The target is the Stage 0 sporulation protein A homolog from Eubacteriales, possibly a single domain of it: MDNKIKVLIVEDDDDFAFLVRQHIAKETDMECVGVAANPNDAIRLSCKLLPHIVLMDLNLSISDLDGVETAKNIRIQSGAKIIILTSLESVKIVEYAVKKAFASDYLFKSQFSILCDTIRQVAGGTTPHQILIRKLILEDLSSAERGVLELMIGNDIGIKSANKTISNQKTSILKKLGLKNTNELIKLLG

The starting design is a 64-residue minibinder: PSELERLRVEYKARIAELQPLLAEYRANAPSPDMFAKAVETYIEINDTKGKLRKVERELARLAQ

Predicted starting complex, target first:
């Protein structure tokens, strides 16, 4: 296994994609393995190239929701960590996007100078930012639901009996997080 | 509203001015100096586009 951090760039702005690629190319500990300009290519290349990090632009075409859903699907299908890059500086839009994409971090495009350091921090493990983002993602869960979520992602072995209340709470958790099943939850939060 | 229209024109003009400079700096980007200029120019274009979007959103709101 080589030591380079593999980075996929998802960006339809040719100028920014060029700048990011050149910036990454200067670093000896990371490499750009591809560039995708649309959601379908982003998912396909993520599954083919298995990057550690995907740099995800939210401004991909018609709707910011398409970029958010694409990011979530990349995480589920490839296991890559997502760093959102955005020119959208609305706090509410960024908060929404980070929560719905289950992103590891975000940067404004104006923060270009710290991009490579951010990549290193996210690739290196769990960061303080990732911990805070996790708390934000889970903020609408009750205390009981957070307990059941921990069971779903880490303590789902050994105990076979489940009561109806736990089953209802699993359904509620999935609905609140916008997830289809426990497998998706494990991939995004586990 | 006439202030918003003036800003809209100003921001559009600035973006149009910067785009060919970005293209020039990008074409010469192997040079570290030109790469730095390309980054700075892109950041200003991006920031100005953000300001333009805010102005255009407000103009659309007032037209309702």
């Amino acid at each position: 296994m080589d030591n380079k951090i593999k980075v996929l760039i998802v960006e339809d702005d040719d100028d920014f994609a060029f700048l990011v690629r050149q910036h990454i190319a200067k670093e000896t500990d990371m490499e750009c393995v591809g560039v995708a300009a649309n959601p379908n290519d982003a998912i396909r290349l993520s599954c083919k190239l298995l990057p550690h990090i995907v740099l995800m632009d939210l401004n991909l075409s018609i709707s910011d929701l398409d970029g958010v859903e694409t990011a979530k699907n990349i995480r589920i299908q490839s296991g890559a960590k997502i760093i959102i890059l955005t020119s959208l500086e609305s706090v509410k839009i960024v908060e929404y996007a980070v929560k719905k994409a289950f992103a590891s971090d975000y940067l404004f495009k104006s923060q270009f100078s710290i991009l490579c350091d951010t990549i290193r921090q996210v690739a290196g493990g769990t960061t303080p930012h990732q911990i805070l983002i996790r708390k934000l993602i889970l903020e609408d869960l009750s205390s009981a639901e957070r307990g059941v979520l921990e069971l779903m992602i880490g303590n789902d072995i050994g105990i076979k009996s489940a009561n109806k209340t736990i089953s209802n709470q699993k359904t509620s958790i999935l609905k609140k997080l916008g997830l289809k099943n426990t497998n998706e939850l494990i991939k995004l939060l586990g | 509203p006439s202030e918003l229209e003036r800003l809209r024109v100003e921001y559009k003009a600035r973006i149009a001015e910067l785009q060919p400079l970005l293209a020039e700096y990008r074409a010469n980007a192997p040079s570290p100096d030109m790469f730095a200029k390309a980054v700075e120019t892109y950041i200003e274009i991006n920031d100005t586009k953000g300001k333009l979007r805010k102005v255009e959103r407000e103009l659309a709101r007032l037209a309702q």

The site takes in the target's helical residues Asp14, Asp15, Phe16, Phe18, Leu19, Gln22, His23 and Lys26, along with its loop residues Asp13, Ser87, Lys109, Ser110 and Phe112. Every structure and outcome here is computed, with a prediction standing in for an assay. Each step edits the best design so far, called the incumbent, and is compared with it.

The first step changes Ala38 to Val in the binder's second helix. The starting design has no reliable pose on the target, so Ala38 has no known partners. Following this edit, the target is predicted to be bound worse than by the incumbent. The pose stays uncertain, leaving no contacts to explain why.

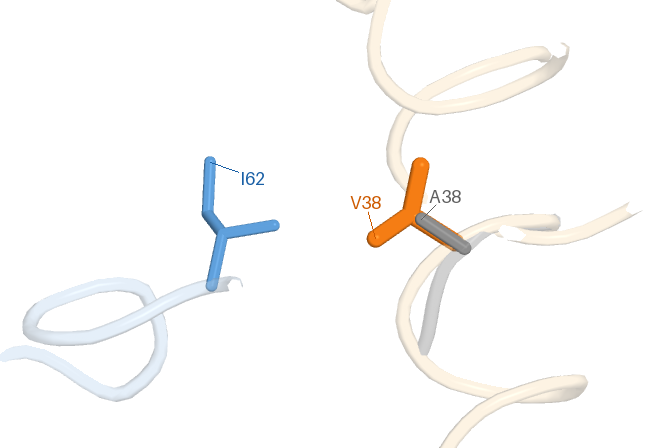
Ala38 to Val near target Ile62, with the old binder laid onto the new pose, the old side chain gray, the new one orange and target residues blue. Here and below, any dashes link polar atoms that lie close in one sampled model; the description keeps to bonds found in a majority of the models.

Next come Leu22 to Asn in the first helix and Ile43 to His in the second, neither with established contacts. This binder is a weaker predicted hit than the incumbent. Both edits make a hydrophobic side chain polar, but without a dependable pose neither can be singled out.

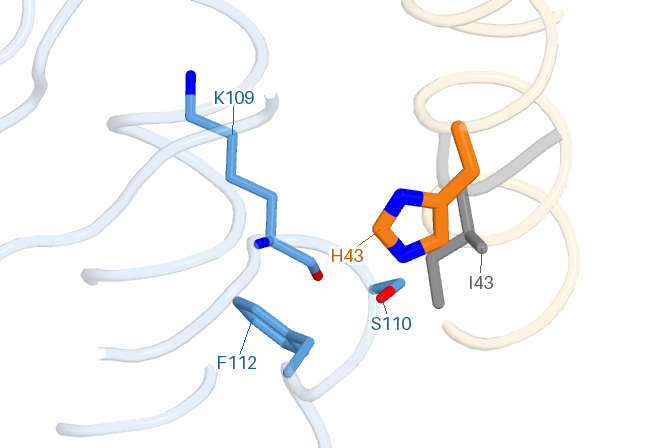
Ile43 to His, with target Lys109, Ser110 and Phe112.

Now the first helix takes Arg26 to Ala, again at a position with no assignable partners. The edit appears to impair modelled binding. A long, positive side chain is gone, though the still unsettled complex cannot show what it contributed.

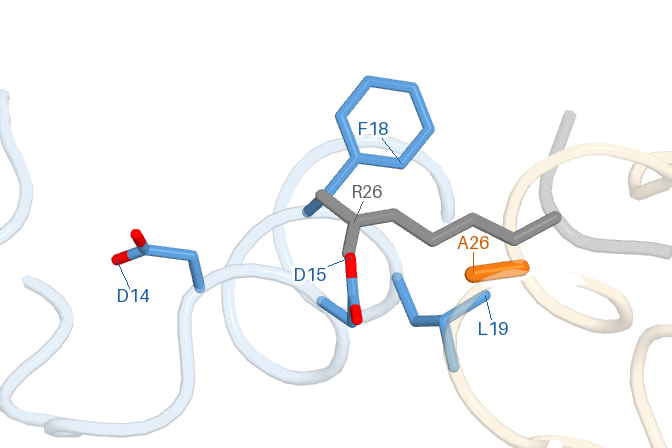
Arg26 to Ala, with target Asp14, Asp15, Phe18 and Leu19.

The following step pairs Phe35 to Ser with Arg53 to His, both in the second helix and both without known contacts. The computed binding verdict: worsened. No trustworthy pose emerges to supply a reason, and the starting design remains the incumbent.

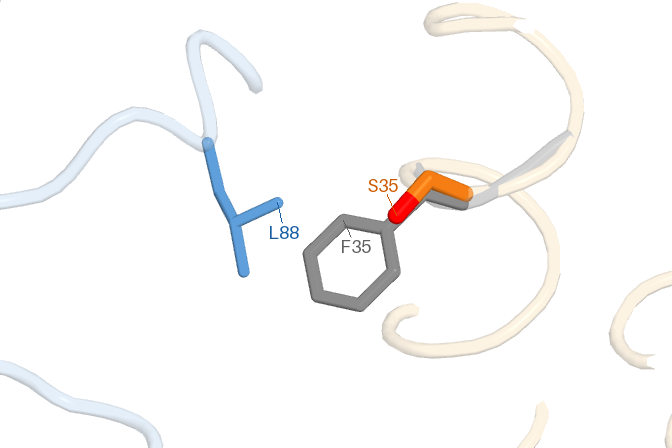
Phe35 to Ser near target Leu88, with the old binder laid onto the new pose.

Consider Tyr42 to Trp, also in the second helix, where the tyrosine has no defined partners. With this edit, the target is predicted to be bound far better than by the incumbent, and a convincing pose appears. Trp42 lies against the target's Asp13, Phe16, Leu19 and Lys109, and hydrogen-bonds to that Asp13. The indole probably suits this mixed surface because it offers a broad face to nonpolar groups and an NH to an acceptor. Trp42 is carried forward.

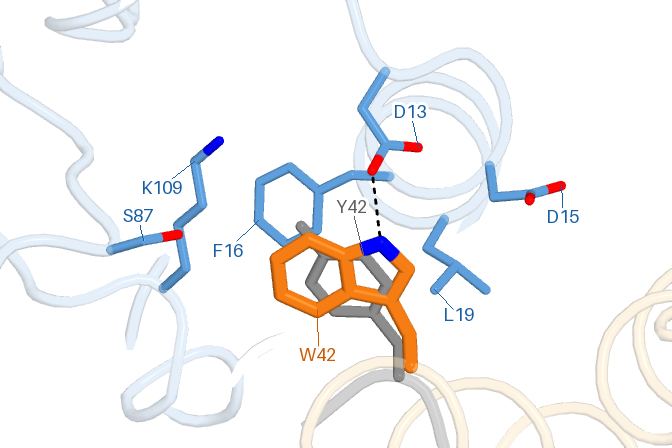
Tyr42 to Trp, with target Asp13, Asp15, Phe16, Leu19, Ser87 and Lys109.

The next edits are Ala13 to Arg in the binder's first helix and Pro30 to Asp in the loop between the helices. Neither old residue keeps a steady hold on the target. The resulting binder is a stronger predicted hit than the incumbent. Its Arg13 has no lasting contact either, and Asp30 only grazes the target's Gln22, so the contacts do not explain the gain. Both edits are kept.

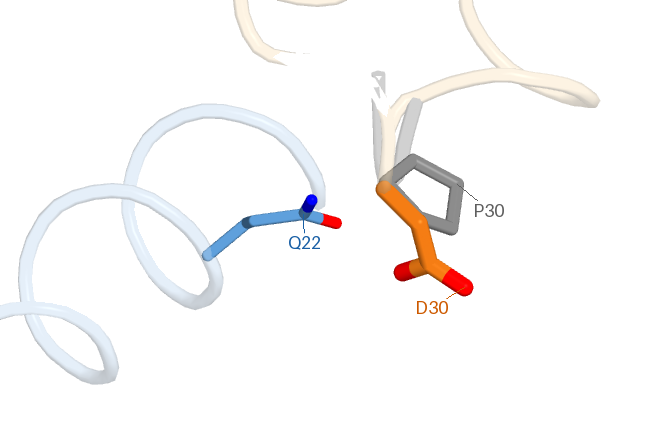
Pro30 to Asp, with target Gln22.

In the second helix, Asn46 to Asp comes with Asp47 to Ala. Asn46 hydrogen-bonds to the target's Ser87, while Asp47 has no regular partner. The pair appears to improve modelled binding. Asp46 keeps the bond to Ser87, and Ala47 stays clear of the target. A carboxylate may be the better acceptor here, but the edits are not tested separately. Both join the incumbent.

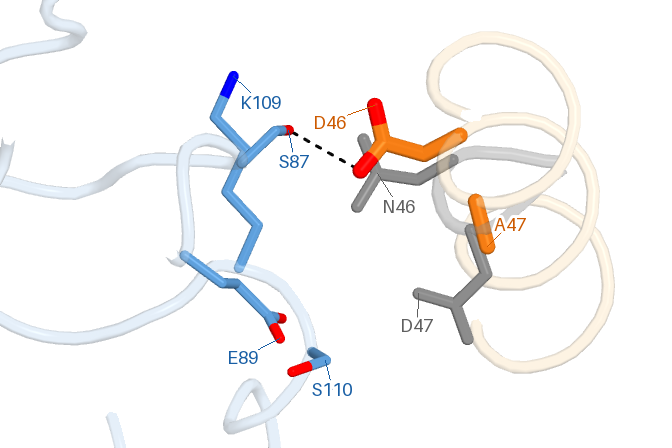
Asn46 to Asp and Asp47 to Ala, with target Ser87, Glu89, Lys109 and Ser110.

Now take Phe35 to Met with Trp42 to Ile. Phe35 rests against the target's Leu19, Gln22, His23 and Phe112, while Trp42 holds its patch around the target's Phe16 and Asp13. The predicted binding verdict: much worsened. The pose is no longer reliable. Both replacements are hydrophobic, which suggests that hydrophobicity alone cannot stand in for the size and shape of these rings together. Isoleucine also lacks the indole's hydrogen-bond donor.

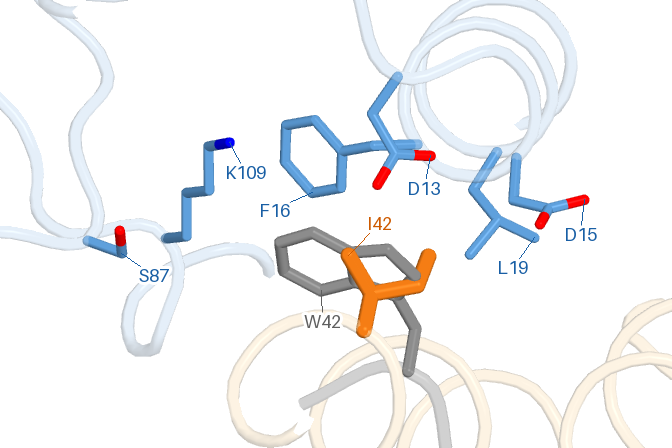
Trp42 to Ile, with target Asp13, Asp15, Phe16, Leu19, Ser87 and Lys109.

Ile43 to Ala shortens a binder side chain that leans on the target's Ser110. After this edit, the target is expected to be bound worse than by the incumbent. Ala43 makes no steady contact, and Trp42 loses its packing against the target's Asp13, although Phe35 now reaches the target's Lys26. Isoleucine's bulk probably both fills space and helps seat the neighbouring tryptophan.

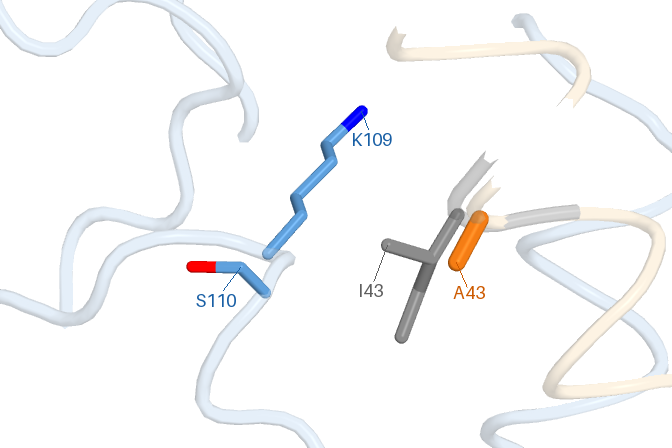
Ile43 to Ala, with target Lys109 and Ser110.

Trp42 to Asp and Ile43 to Trp together move the indole one position along, replacing the residues that meet the target's Phe16 patch and Ser110. This binder is a far weaker predicted hit than the incumbent. It has no dependable pose. Asp42 would put a negative charge near the target's Asp13 and leave nonpolar surface uncovered, and Trp43 may be too bulky. Either could contribute.

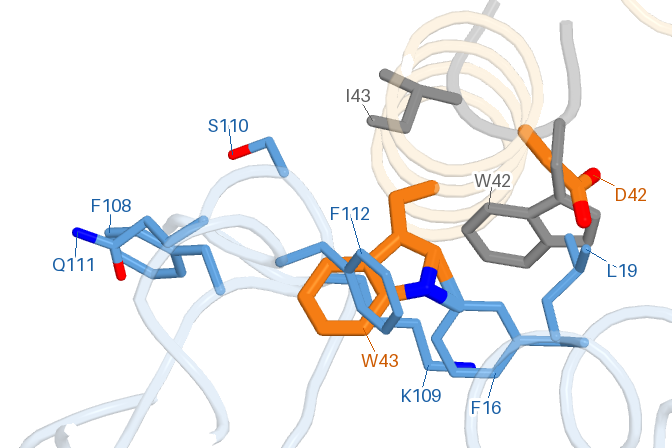
Trp42 to Asp and Ile43 to Trp, with target Phe16, Leu19, Phe108, Lys109, Ser110, Gln111 and Phe112.

Ala36 to Asp alters a second-helix position with no regular target contact. It appears to have essentially no effect on modelled binding. Asp36 finds no partner either, and presumably its charge stays in solvent. The incumbent keeps Ala36.

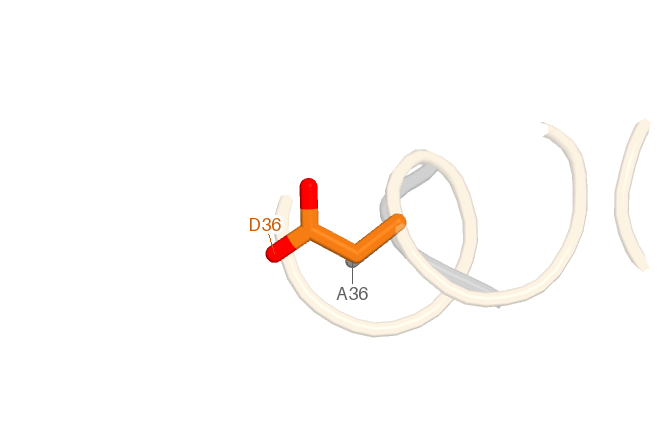
Ala36 to Asp, with no target residue close enough to be drawn.

We turn to Arg26 to Thr and, in the loop, Ala29 to Val. The binder's Arg26 forms a salt bridge with the target's Asp15. Both old residues touch the target's Phe18, and Ala29 makes a backbone hydrogen bond to the target's Gln22. The computed verdict on binding: much worsened. Both new residues still meet Phe18, and Val29 packs against Gln22, but the salt bridge and backbone bond are gone. Trp42 gains contact with the target's Asp15, while Val39 loses the target's Leu19. The missing polar links are a likely cause, in keeping with the earlier setback from Arg26 to Ala, though valine may also disturb the loop.

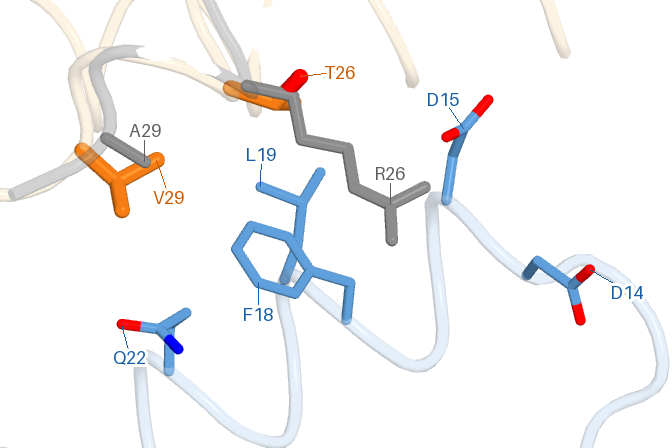
Arg26 to Thr and Ala29 to Val, with target Asp14, Asp15, Phe18, Leu19 and Gln22.

Asp30 to Arg is paired with Ile43 to Leu. The old residues brush the target's Gln22 and pack against its Ser110, respectively. Following these edits, the target is predicted to be bound about as well as by the incumbent. Arg30 has no steady contact, while Leu43 keeps Ser110 and adds the target's Lys109. Unless the effects cancel, position 30 tolerates either charge and position 43 accepts a similarly sized aliphatic chain. Neither edit is retained.

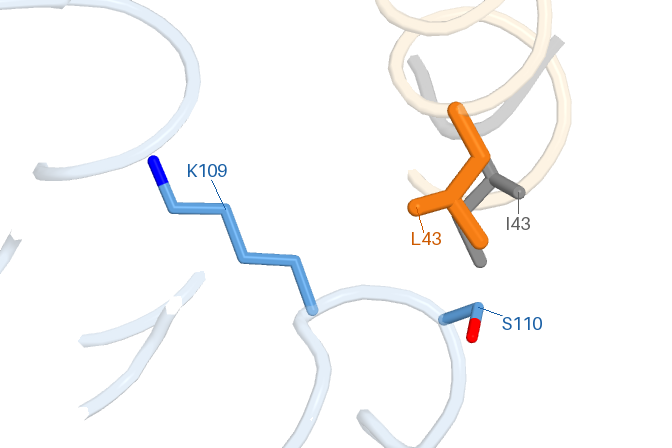
Ile43 to Leu, with target Lys109 and Ser110.

Asp30 to Pro and Trp42 to Tyr restore two starting residues, replacing the light touch on the target's Gln22 and the indole bonded to its Asp13. This binder is a weaker predicted hit than the incumbent. Pro30 still skims Gln22. Tyr42 does hold a pose in this background, packing on the target's Phe16, Leu19 and Lys109 and hydrogen-bonding to that lysine, but it misses Asp13. That loss plausibly matters, given the gain from tryptophan alone, although proline may share the cost.

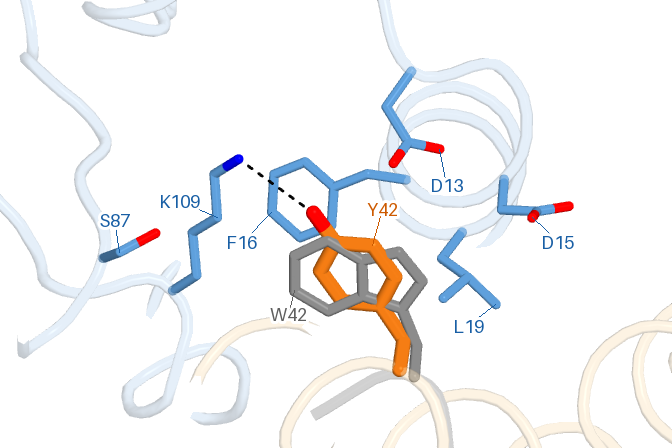
Trp42 to Tyr, with target Asp13, Asp15, Phe16, Leu19, Ser87 and Lys109.

Next the binder takes Leu22 to Met and Phe35 to Asn. Leu22 touches the target's Asp15, and Phe35 sits among the target's Leu19, Gln22, His23 and Phe112. The pair appears to impair modelled binding. Met22 keeps its contact, but Asn35 exchanges the ring's packing for a hydrogen bond to the backbone of Leu19. The binder's Pro32 and Ala38 pick up the target's Lys26 and Leu19, respectively, while Ala29 loses the target's Phe18 and Trp42 loses Leu19. A small polar group probably cannot make up for the ring.

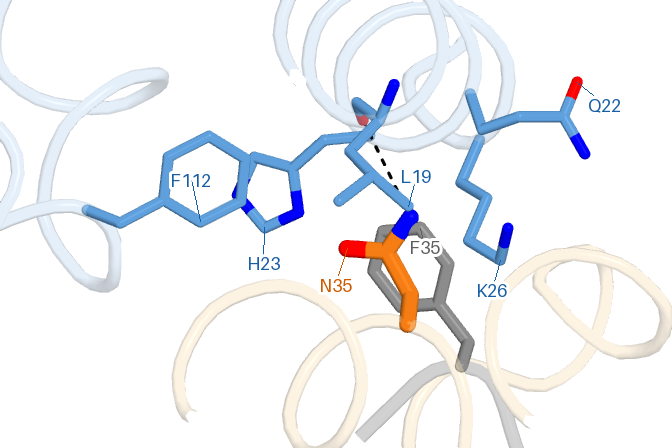
Phe35 to Asn, with target Leu19, Gln22, His23, Lys26 and Phe112.

Phe35 to Gly comes with Ile43 to Val, removing the same ring and trimming the side chain on the target's Ser110. The predicted binding verdict: much worsened. Val43 still reaches Ser110, but Gly35 has no steady contact. Ala29 loses the target's Phe18 and gains a backbone hydrogen bond to the target's Lys26, and Ala38 meets the target's Leu19 as Trp42 lets it go. This resembles the shift seen with Asn35, suggesting that the ring helps position the wider interface. Glycine may also loosen the helix, and valine's share is unknown.

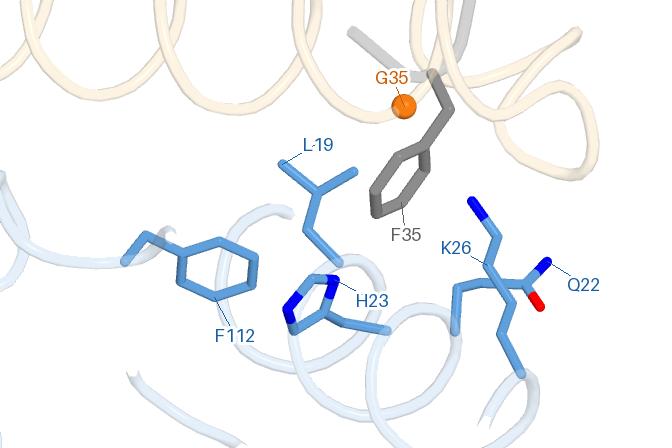
Phe35 to Gly, with target Leu19, Gln22, His23, Lys26 and Phe112.

The best design overall carries Ala13 to Arg, Pro30 to Asp, Tyr42 to Trp, Asn46 to Asp and Asp47 to Ala. It has a well-defined modelled interface and is predicted to bind far better than the start: PSELERLRVEYKRRIAELQPLLAEYRANADSPDMFAKAVETWIEIDATKGKLRKVERELARLAQ

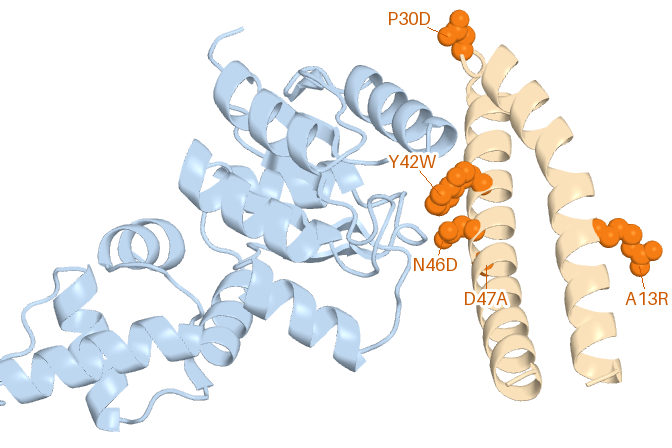
The whole final complex, with the target pale blue, the binder pale orange and side chains that differ from the start as orange spheres.

For this target, the predictions favor two aromatic anchors on the binder's second helix: Trp42, covering the target's Phe16, Leu19 and Lys109 while hydrogen-bonding to its Asp13, and Phe35, set against its Leu19, Gln22, His23 and Phe112. Val39 adds nonpolar packing between them. Position 43 does best with isoleucine or leucine against the target's Ser110, and position 46 with an acceptor such as aspartate for its Ser87.

On the first helix and loop, the favored design has Leu22 against the target's Asp15, Arg26 forming a salt bridge to that same aspartate, and a small Ala29 beside the target's Phe18 and Gln22. Binder positions 30 and 36 seem tolerant of charge. The predictions argue against replacing either aromatic anchor with a smaller or polar side chain, cutting position 43 down to alanine, or giving up the arginine at 26.